The target is a GRAM domain-containing protein from the Chryseobacterium group, and the sequence used may be just one domain of it.

Target sequence: MSSPIEIINSTNYIISGEISYMTVFCSSHYFFVKPNTNWESEKRGICPIVQVSAMIRTPRGVFTAKPFVSIGTAYSSFEVIQTRENVFCVTRSRNKTNKKSVILESSDHFF

Starting minibinder sequence: MKFKLTEENKRLIEKVMAEDKAKEVIKALEEASDMSKEEMIDFMFERFEEELTNKEMNVVFQIIVKQFN

Structure prediction before any mutation:
């Protein structure tokens, strides 16, 4: 069983997007993730990732996140975050499922 | 280009969700066939966000996106 790719939606909005790979032998994965949840792709062989893009679907409109871009990476977990009002980015995640507890301790409890 | 729901697409939908839910999703996709890709995605999300899981919505989303690409 190969490693799945995980997309963590750390925004209050629905997101959708695309995982793009270095080689034509690996078809793009498309994803849709509900607010504050995660999604894992189907298992594939290890293909280096060159881009993870996301669109954030809000009541005020659809916003495009700053994509994660690489010359080819085997890293398999990514997070979509909101950095400020209507500004979003896709970044690598190092500690996906445990990150919420750290954020709650270090962040304001009044979200 | 106009969205067209194939028999294979219908089987994929029927595989991942209950029969009555699948029928509603299929009907909604057919009703939205004249919409653009982004309009269709928004329509399906707005109608089904409380009824479908991430897994089920991803099946629907994949069907829409792959047909328009």
């Amino acid at each position: 069983m190969s490693s799945p790719i995980e997309i963590i939606n750390s925004t209050n909005y629905i997101i959708s997007g695309e995982i793009s790979y270095m080689t034509v032998f690996c078809s793009s994965h498309y994803f849709f993730v509900k607010p504050n949840t995660n999604w894992e792709s189907e298992k594939r062989g290890i293909c280096p990732i060159v881009q993870v893009s996301a669109m954030i679907r809000t009541p005020r409109g659809v916003f495009t996140a700053k994509p994660f871009v690489s010359i080819g990476t085997a890293y398999s977990s990514f997070e979509v975050i909101q950095t400020r009002e209507n500004v979003f980015c896709v970044t690598r995640s190092r500690n996906k499922t445990n990150k919420k507890s750290v954020i709650l301790e270090s962040s304001d409890h009044f979200f | 280009m106009k969205f067209k729901l194939t028999e294979e697409n219908k089987r994929l939908i029927e595989k991942v969700m209950a029969e009555d839910k699948a029928k509603e999703v299929i009907k909604a996709l057919e009703e939205a066939s004249d919409m653009s890709k982004e309009e269709m995605i928004d329509f399906m999300f707005e109608r089904f966000e409380e009824e479908l899981t991430n897994k089920e919505m991803n099946v629907v989303f994949q069907i829409i996106v792959k047909q328009f690409n």

All structures and binding changes here are a computational model's predictions, not experimental observations.

In trial 1, R47K+Q62E in the binder is expected to leave affinity for the target about where it is. The substitutions keep a positive charge in helix 3 and add a negative one in helix 4. Neither the starting binder nor this variant settles into a reliable pose, so there are no contacts to compare. The starting sequence remains the working design.

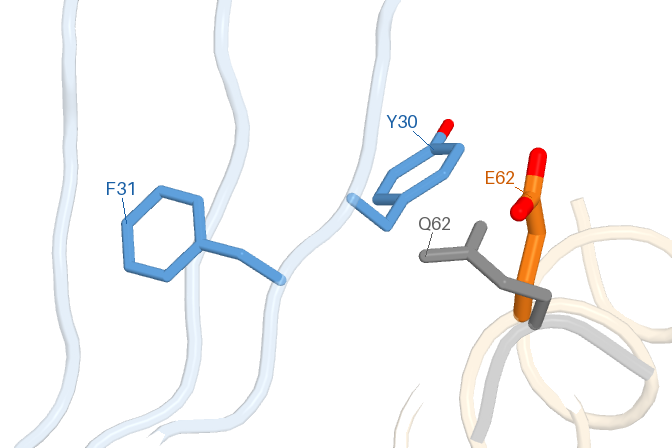
Q62E near target Y30 and F31, with the old side chain in gray, the new one in orange and target residues in blue. Dashes in these pictures mark polar contacts in a single prediction; the description keeps to bonds found in a majority of the models.

Trial 2, N58Q+Q62E, leaves the predicted stability of the complex essentially unchanged. Lengthening the amide at binder position 58, alongside the same helix 4 glutamate, still gives no well-defined docking. Neither substitution is kept.

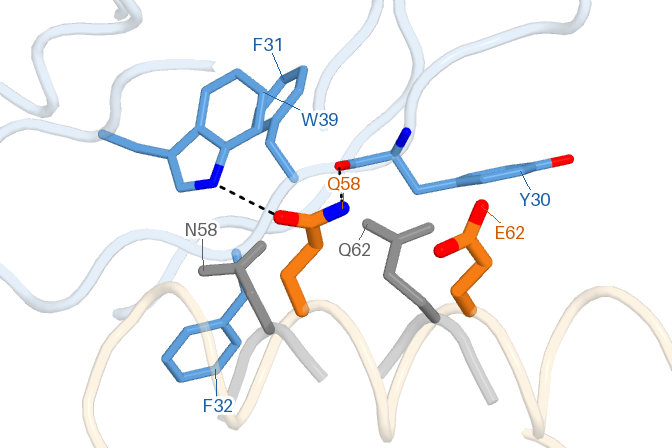
N58Q+Q62E with target Y30, F31, F32 and W39.

Trial 3 is N58K+F61M, and its affinity is estimated to be lower than that of the working design. Helix 4 gains a long, charged side chain and trades an aromatic ring for a flexible thioether. With the pose uncertain on both sides, contacts cannot explain the drop, and the pair is discarded.

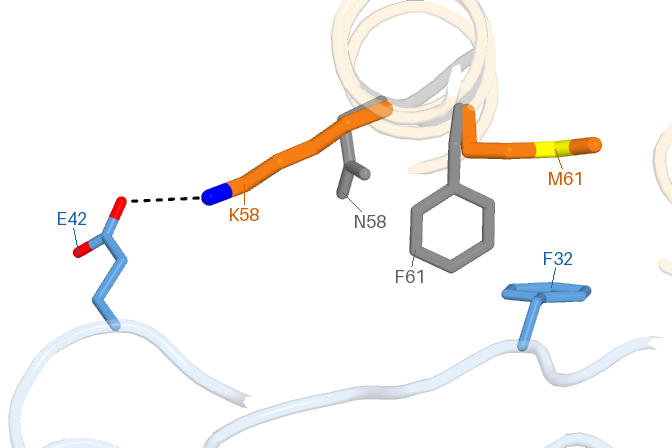
N58K+F61M near target F32 and E42, with the old binder laid onto the new pose.

For trial 4, N58W+Q62W, the predicted effect on binding is unfavorable. Tryptophans offer plenty of surface to bury, but placing them about a turn apart on helix 4 produces no dependable binding mode. The starting sequence stays.

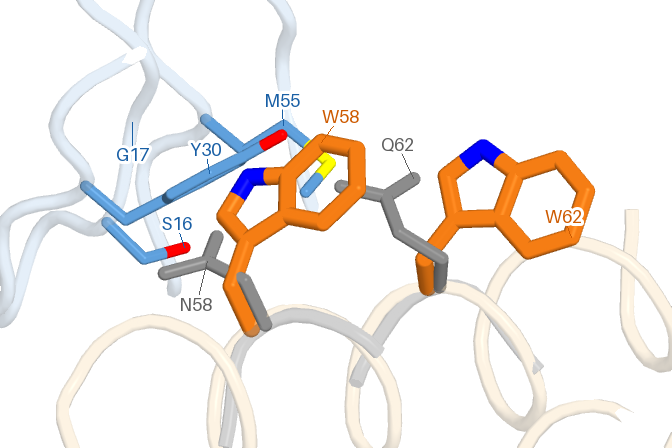
N58W+Q62W near target S16, G17, Y30 and M55, with the old binder laid onto the new pose.

In trial 5, M57S+N58S, predicted binding is far stronger than for the working design, and a well-defined pose appears. Binder S57 rests against target F32. Binder S58 lies against target F31 and W39, and hydrogen bonds to W39 and the backbone of F32.

Small side chains probably let helix 4 sit close enough to the target's strands to reach their backbone. That would fit the lack of a clear pose with N, Q, K or W at 58, although the serines arrive together and their shares are unknown. Both go into the working design.

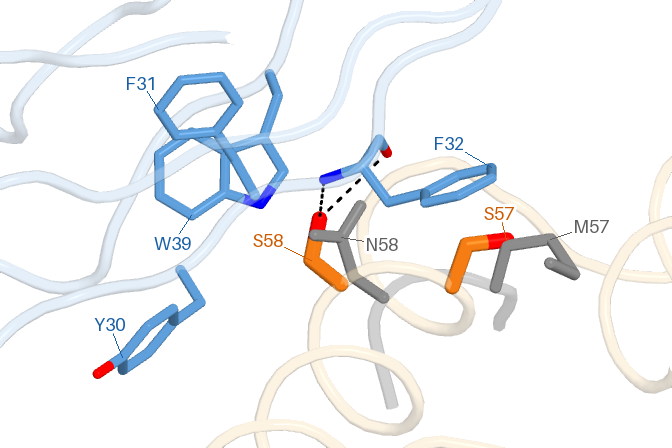
M57S+N58S with target Y30, F31, F32 and W39.

In trial 6, F45D+F61H is expected to lower affinity sharply. In helix 3, binder D45 keeps the contact with target F32 and adds a salt bridge to target R57. Binder H61 still meets target S16 and F32, but loses the contact F61 has with target Y30. Elsewhere, binder E49 leaves target I14, while binder N54 gains packing against target K34.

A smaller, more polar ring and a charge beside an aromatic patch may cost more than the salt bridge returns. The pair is dropped.

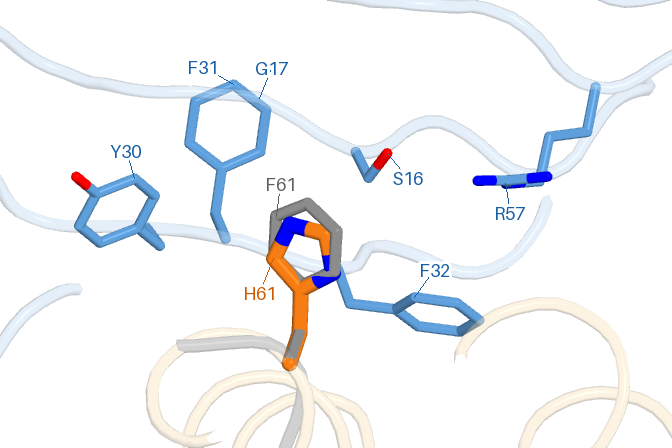
F61H with target S16, G17, Y30, F31, F32 and R57.

Trial 7, N54G+K55L, strongly destabilizes the modelled complex, and the pose becomes unreliable. In the working design, binder N54 nestles against target V33 and W39 and hydrogen bonds to target T37 and the backbones of K34 and N38. Binder K55 only grazes W39. Glycine has no side chain to maintain that network, making it the likelier culprit. Both original residues stay.

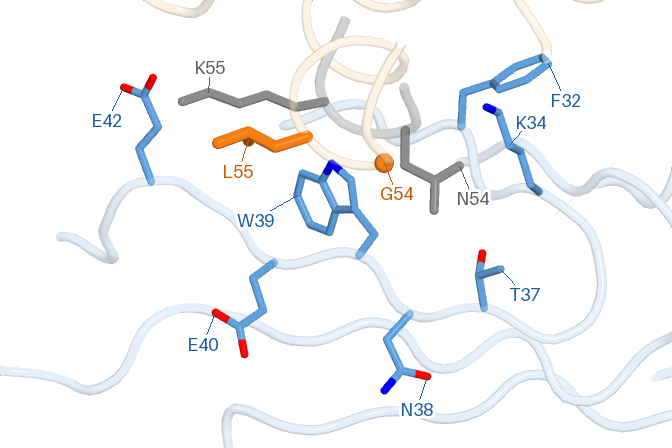
N54G+K55L with target F32, K34, T37, N38, W39, E40 and E42.

Trial 8 tries E49M+F61M, with an estimated affinity far below the working design's. Binder M49 does what E49 does, touching target I14 and hydrogen bonding through its backbone to target K34. Binder M61, however, retains only target S16, losing Y30 and F32. This suggests that a flat ring spans these aromatics better than a flexible chain. Neither methionine is kept.

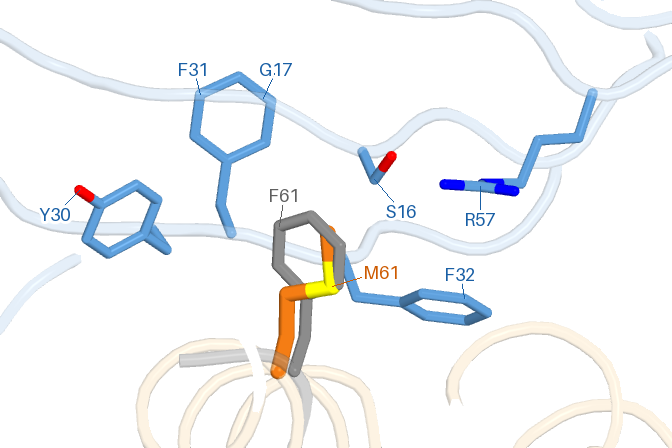
F61M with target S16, G17, Y30, F31, F32 and R57.

For trial 9, E50Q+N54L, the computed effect is strongly unfavorable, and the binder again has no clear placement. Binder E50 has only a glancing contact with target K34 to lose. Leucine is close to asparagine in size, but its side chain cannot hydrogen bond, so filling the space at binder position 54 is apparently not enough. The working design stands.

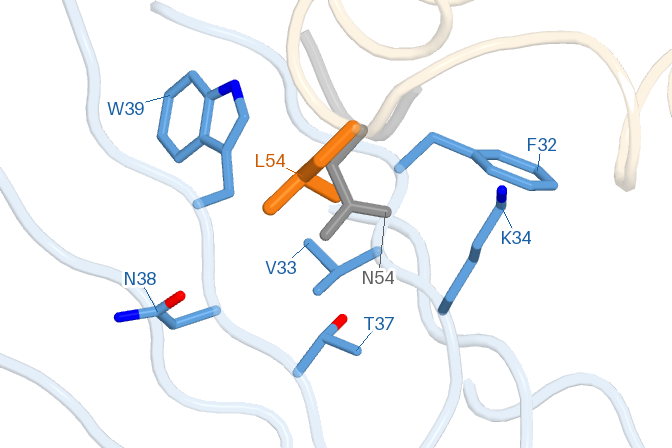
N54L laid onto the earlier design's pose, with target F32, V33, K34, T37, N38 and W39.

With E49Y+F61Y in trial 10, binding is predicted to be stronger than for the working design. Binder Y49 keeps the target I14 contact and the backbone hydrogen bond, and now also lies against target K34. Binder Y61 preserves the packing on target S16, Y30 and F32 while adding a hydrogen bond to S16.

Tyrosine plausibly suits both sites, offering a ring for the lysine's hydrocarbon stem at one and a hydroxyl for the serine at the other. Either could drive the gain, and both are carried forward.

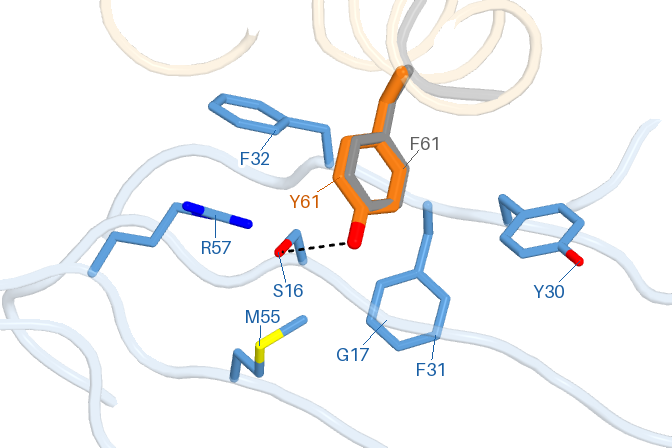
F61Y with target S16, G17, Y30, F31, F32, M55 and R57.

In trial 11, Y49F+V65F is expected to reduce affinity. Binder F49 keeps the tyrosine's contacts and also reaches target P35, while binder F65 sits on target Y30 just as valine does. The contacts do not explain the loss, which could come from the missing hydroxyl or the extra bulk at 65. The pair is set aside.

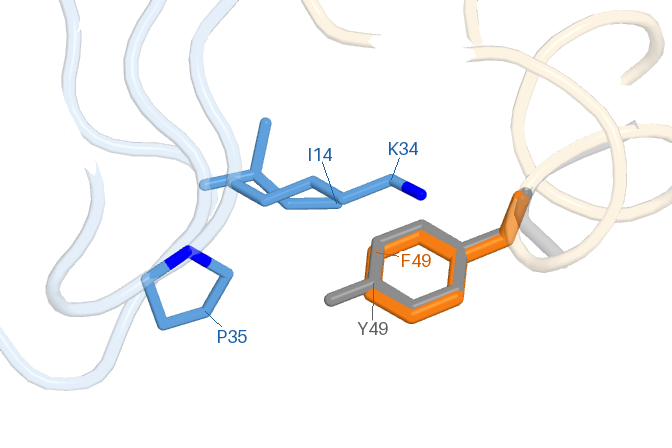
Y49F with target I14, K34 and P35.

Trial 12, V65M+K66R, leaves computed stability about the same. Both helix 4 positions stay against target Y30, and binder R66 adds a hydrogen bond to the backbone of target S28. Binder Y61 also picks up target F31, and binder Q62 hydrogen bonds to the Y30 backbone. The cost of ordering longer side chains may offset these gains. V65 and K66 stay.

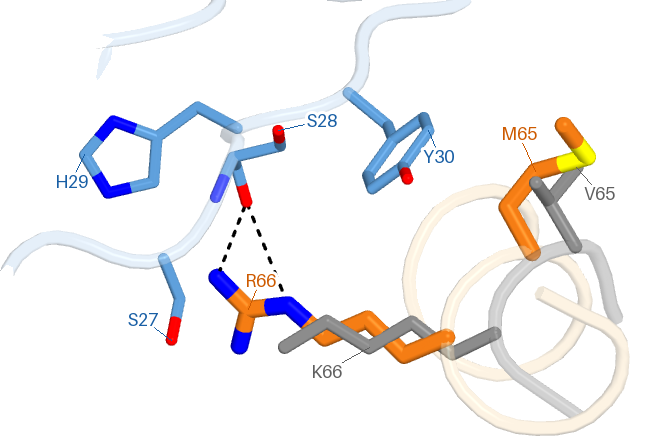
V65M+K66R with target S27, S28, H29 and Y30.

Trial 13 is S58W+Y61T, whose affinity is estimated to be much lower than the working design's. No trustworthy pose remains. Tryptophan probably cannot fit where binder S58 approaches the target backbone, and threonine lacks the reach of binder Y61 across target S16, Y30 and F32. Either could be enough, and neither is kept.

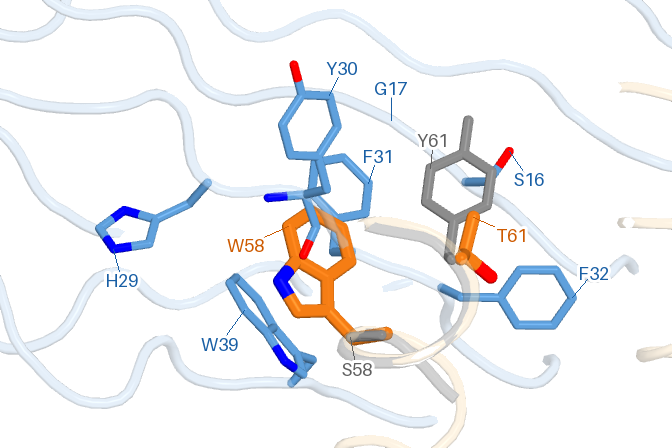
S58W+Y61T laid onto the earlier design's pose, with target S16, G17, H29, Y30, F31, F32 and W39.

For trial 14, E38Q+F45I+N54E, the predicted effect is heavily unfavorable. At binder position 38, a salt bridge with target R57 becomes a neutral hydrogen bond. Binder I45 still contacts target F32. Binder E54 keeps hydrogen bonds to target T37 and the K34 backbone, but loses target W39 and the bond to the N38 backbone. The lost charge pairing and the disturbed network could both contribute. All three are dropped.

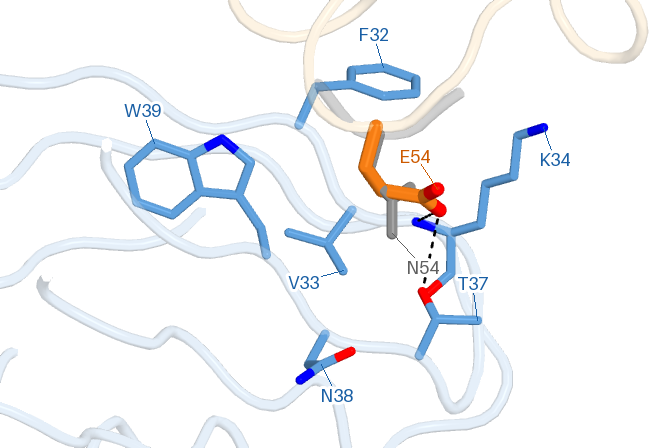
N54E with target F32, V33, K34, T37, N38 and W39.

In trial 15, Y49D+N54S+Y61F, modelled binding is far weaker than for the working design. Binder D49 keeps its backbone hydrogen bond but no longer packs against target I14 or K34. Binder S54, presumably too short to stand in for asparagine, touches only target W39 and makes no hydrogen bonds. Binder F61 gains target F31 but gives up the bond to S16. Every site loses something, so the blame cannot be assigned, and none is carried forward.

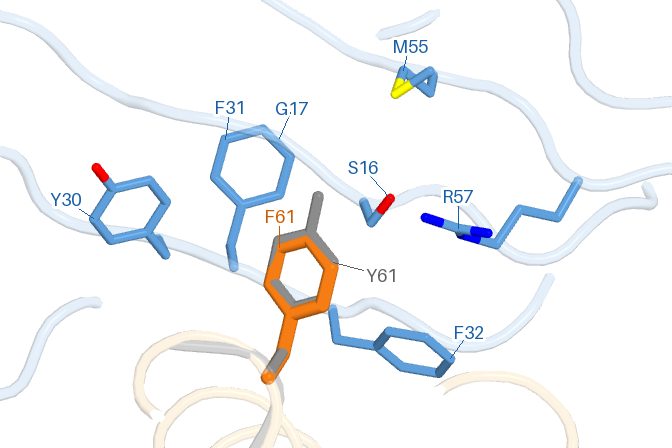
Y61F with target S16, G17, Y30, F31, F32, M55 and R57.

In trial 16, F45V+N54G is expected to lower affinity greatly. Binder V45 maintains the contact with target F32, whereas binder G54 merely brushes F32 and W39, with the hydrogen bonds gone. As in trial 7, removing the asparagine looks like the main cost. The working design is unchanged.

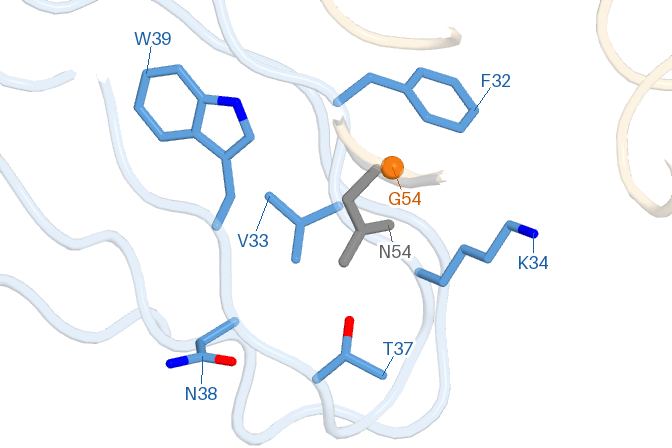
N54G with target F32, V33, K34, T37, N38 and W39.

Trial 17, N54D+Q62E, destabilizes the predicted complex, though less severely. Binder E62 contacts target Y30 as glutamine does. Binder D54 behaves like E54, holding target V33, K34 and T37 but losing W39 and the N38 backbone bond. Aspartate has nearly asparagine's shape but lacks its NH2 donor, which suggests that the site wants a group that both donates and accepts hydrogen bonds. The pair is not kept.

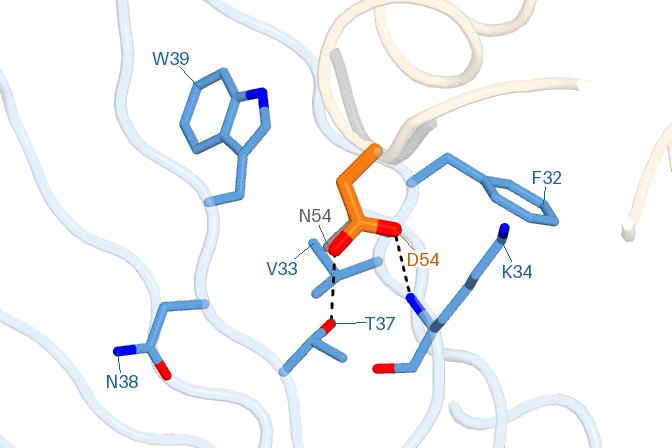
N54D with target F32, V33, K34, T37, N38 and W39.

Trial 18 brings M40I+N69Q, with affinity estimated to be higher than the working design's. Binder position 40, in helix 3, has no persistent target contact as either residue. At the binder's C terminus, Q69 hydrogen bonds to target Y30 just as N69 does. The contacts do not account for the gain, though better internal packing or an easier reach to Y30 is possible. Both join the working design.

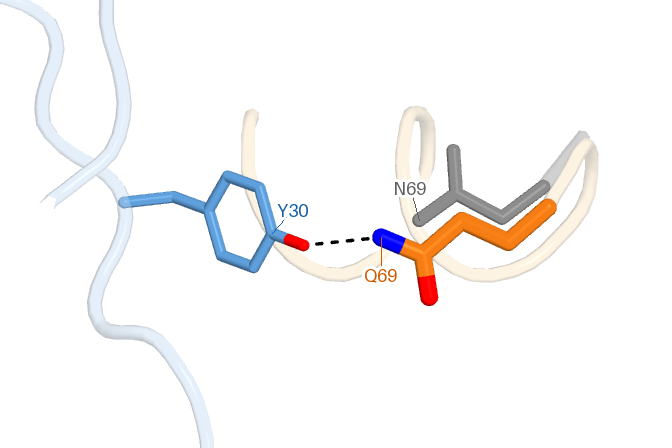
N69Q with target Y30.

For trial 19, M1H+F45T+E50D, the computed effect on binding is favorable. Binder position 1 makes no lasting target contact before or after, and binder D50 gives up the faint contact with target K34. Binder T45 still rests on target F32, and binder Y49 now also reaches target P35.

Helix 3 may settle slightly differently, but no substitution can be credited alone. The result does show that position 45 need not be aromatic, pointing further toward the accompanying substitutions in trials 14 and 16. All three are kept.

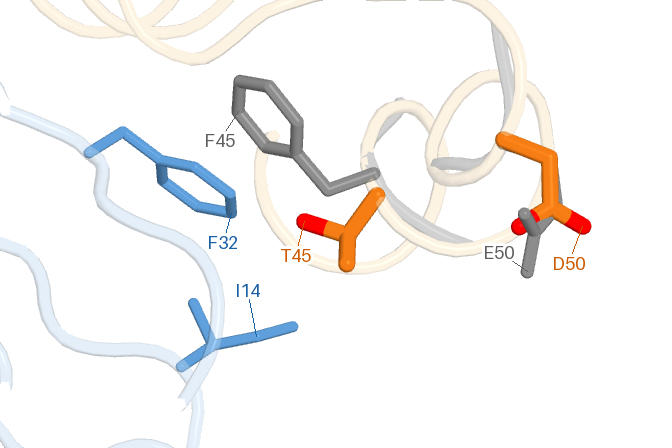
F45T+E50D with target I14 and F32.

The best design overall carries M1H+M40I+F45T+Y49 in place of E49, together with E50D+M57S+N58S+F61Y+N69Q. It has a confidently modelled interface and is predicted to bind far better than the start.

Final sequence: HKFKLTEENKRLIEKVMAEDKAKEVIKALEEASDMSKEEIIDFMTERFYDELTNKESSVVYQIIVKQFQ

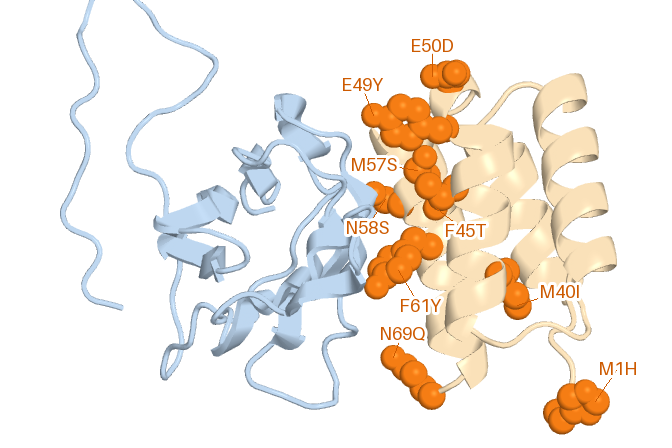
The whole final complex, with the target in pale blue, the binder in pale orange and side chains that differ from the start as orange spheres.

The predictions favor a helix lying close against the target's Y30 to V33 strand and W39. Binder positions 54, 57, 58 and 61 form the core. They call for asparagine at 54 to hydrogen bond with target K34, T37 and N38, small serines at 57 and 58, and an aromatic ring at 61, with tyrosine able to bond to target S16 while covering Y30 and F32.

Around that core, the favored design has tyrosine at binder position 49 against target I14, K34 and P35, and the backbones of binder Y49 and L52 hydrogen bonded to K34. Binder T45 rests on target F32 and binder I41 on target R57, while salt bridges join binder E38 to target R57 and binder K55 to target E42. Binder Q62, V65, K66 and Q69 surround target Y30, where longer side chains at 65 and 66 bring no clear predicted benefit.

The predictions argue against replacing binder N54, even with aspartate, against bulk at 58, and against histidine, methionine or threonine at 61. Since these substitutions all come in combinations, the warning is firmest at 54, where every variant that replaces the asparagine is predicted to bind more weakly.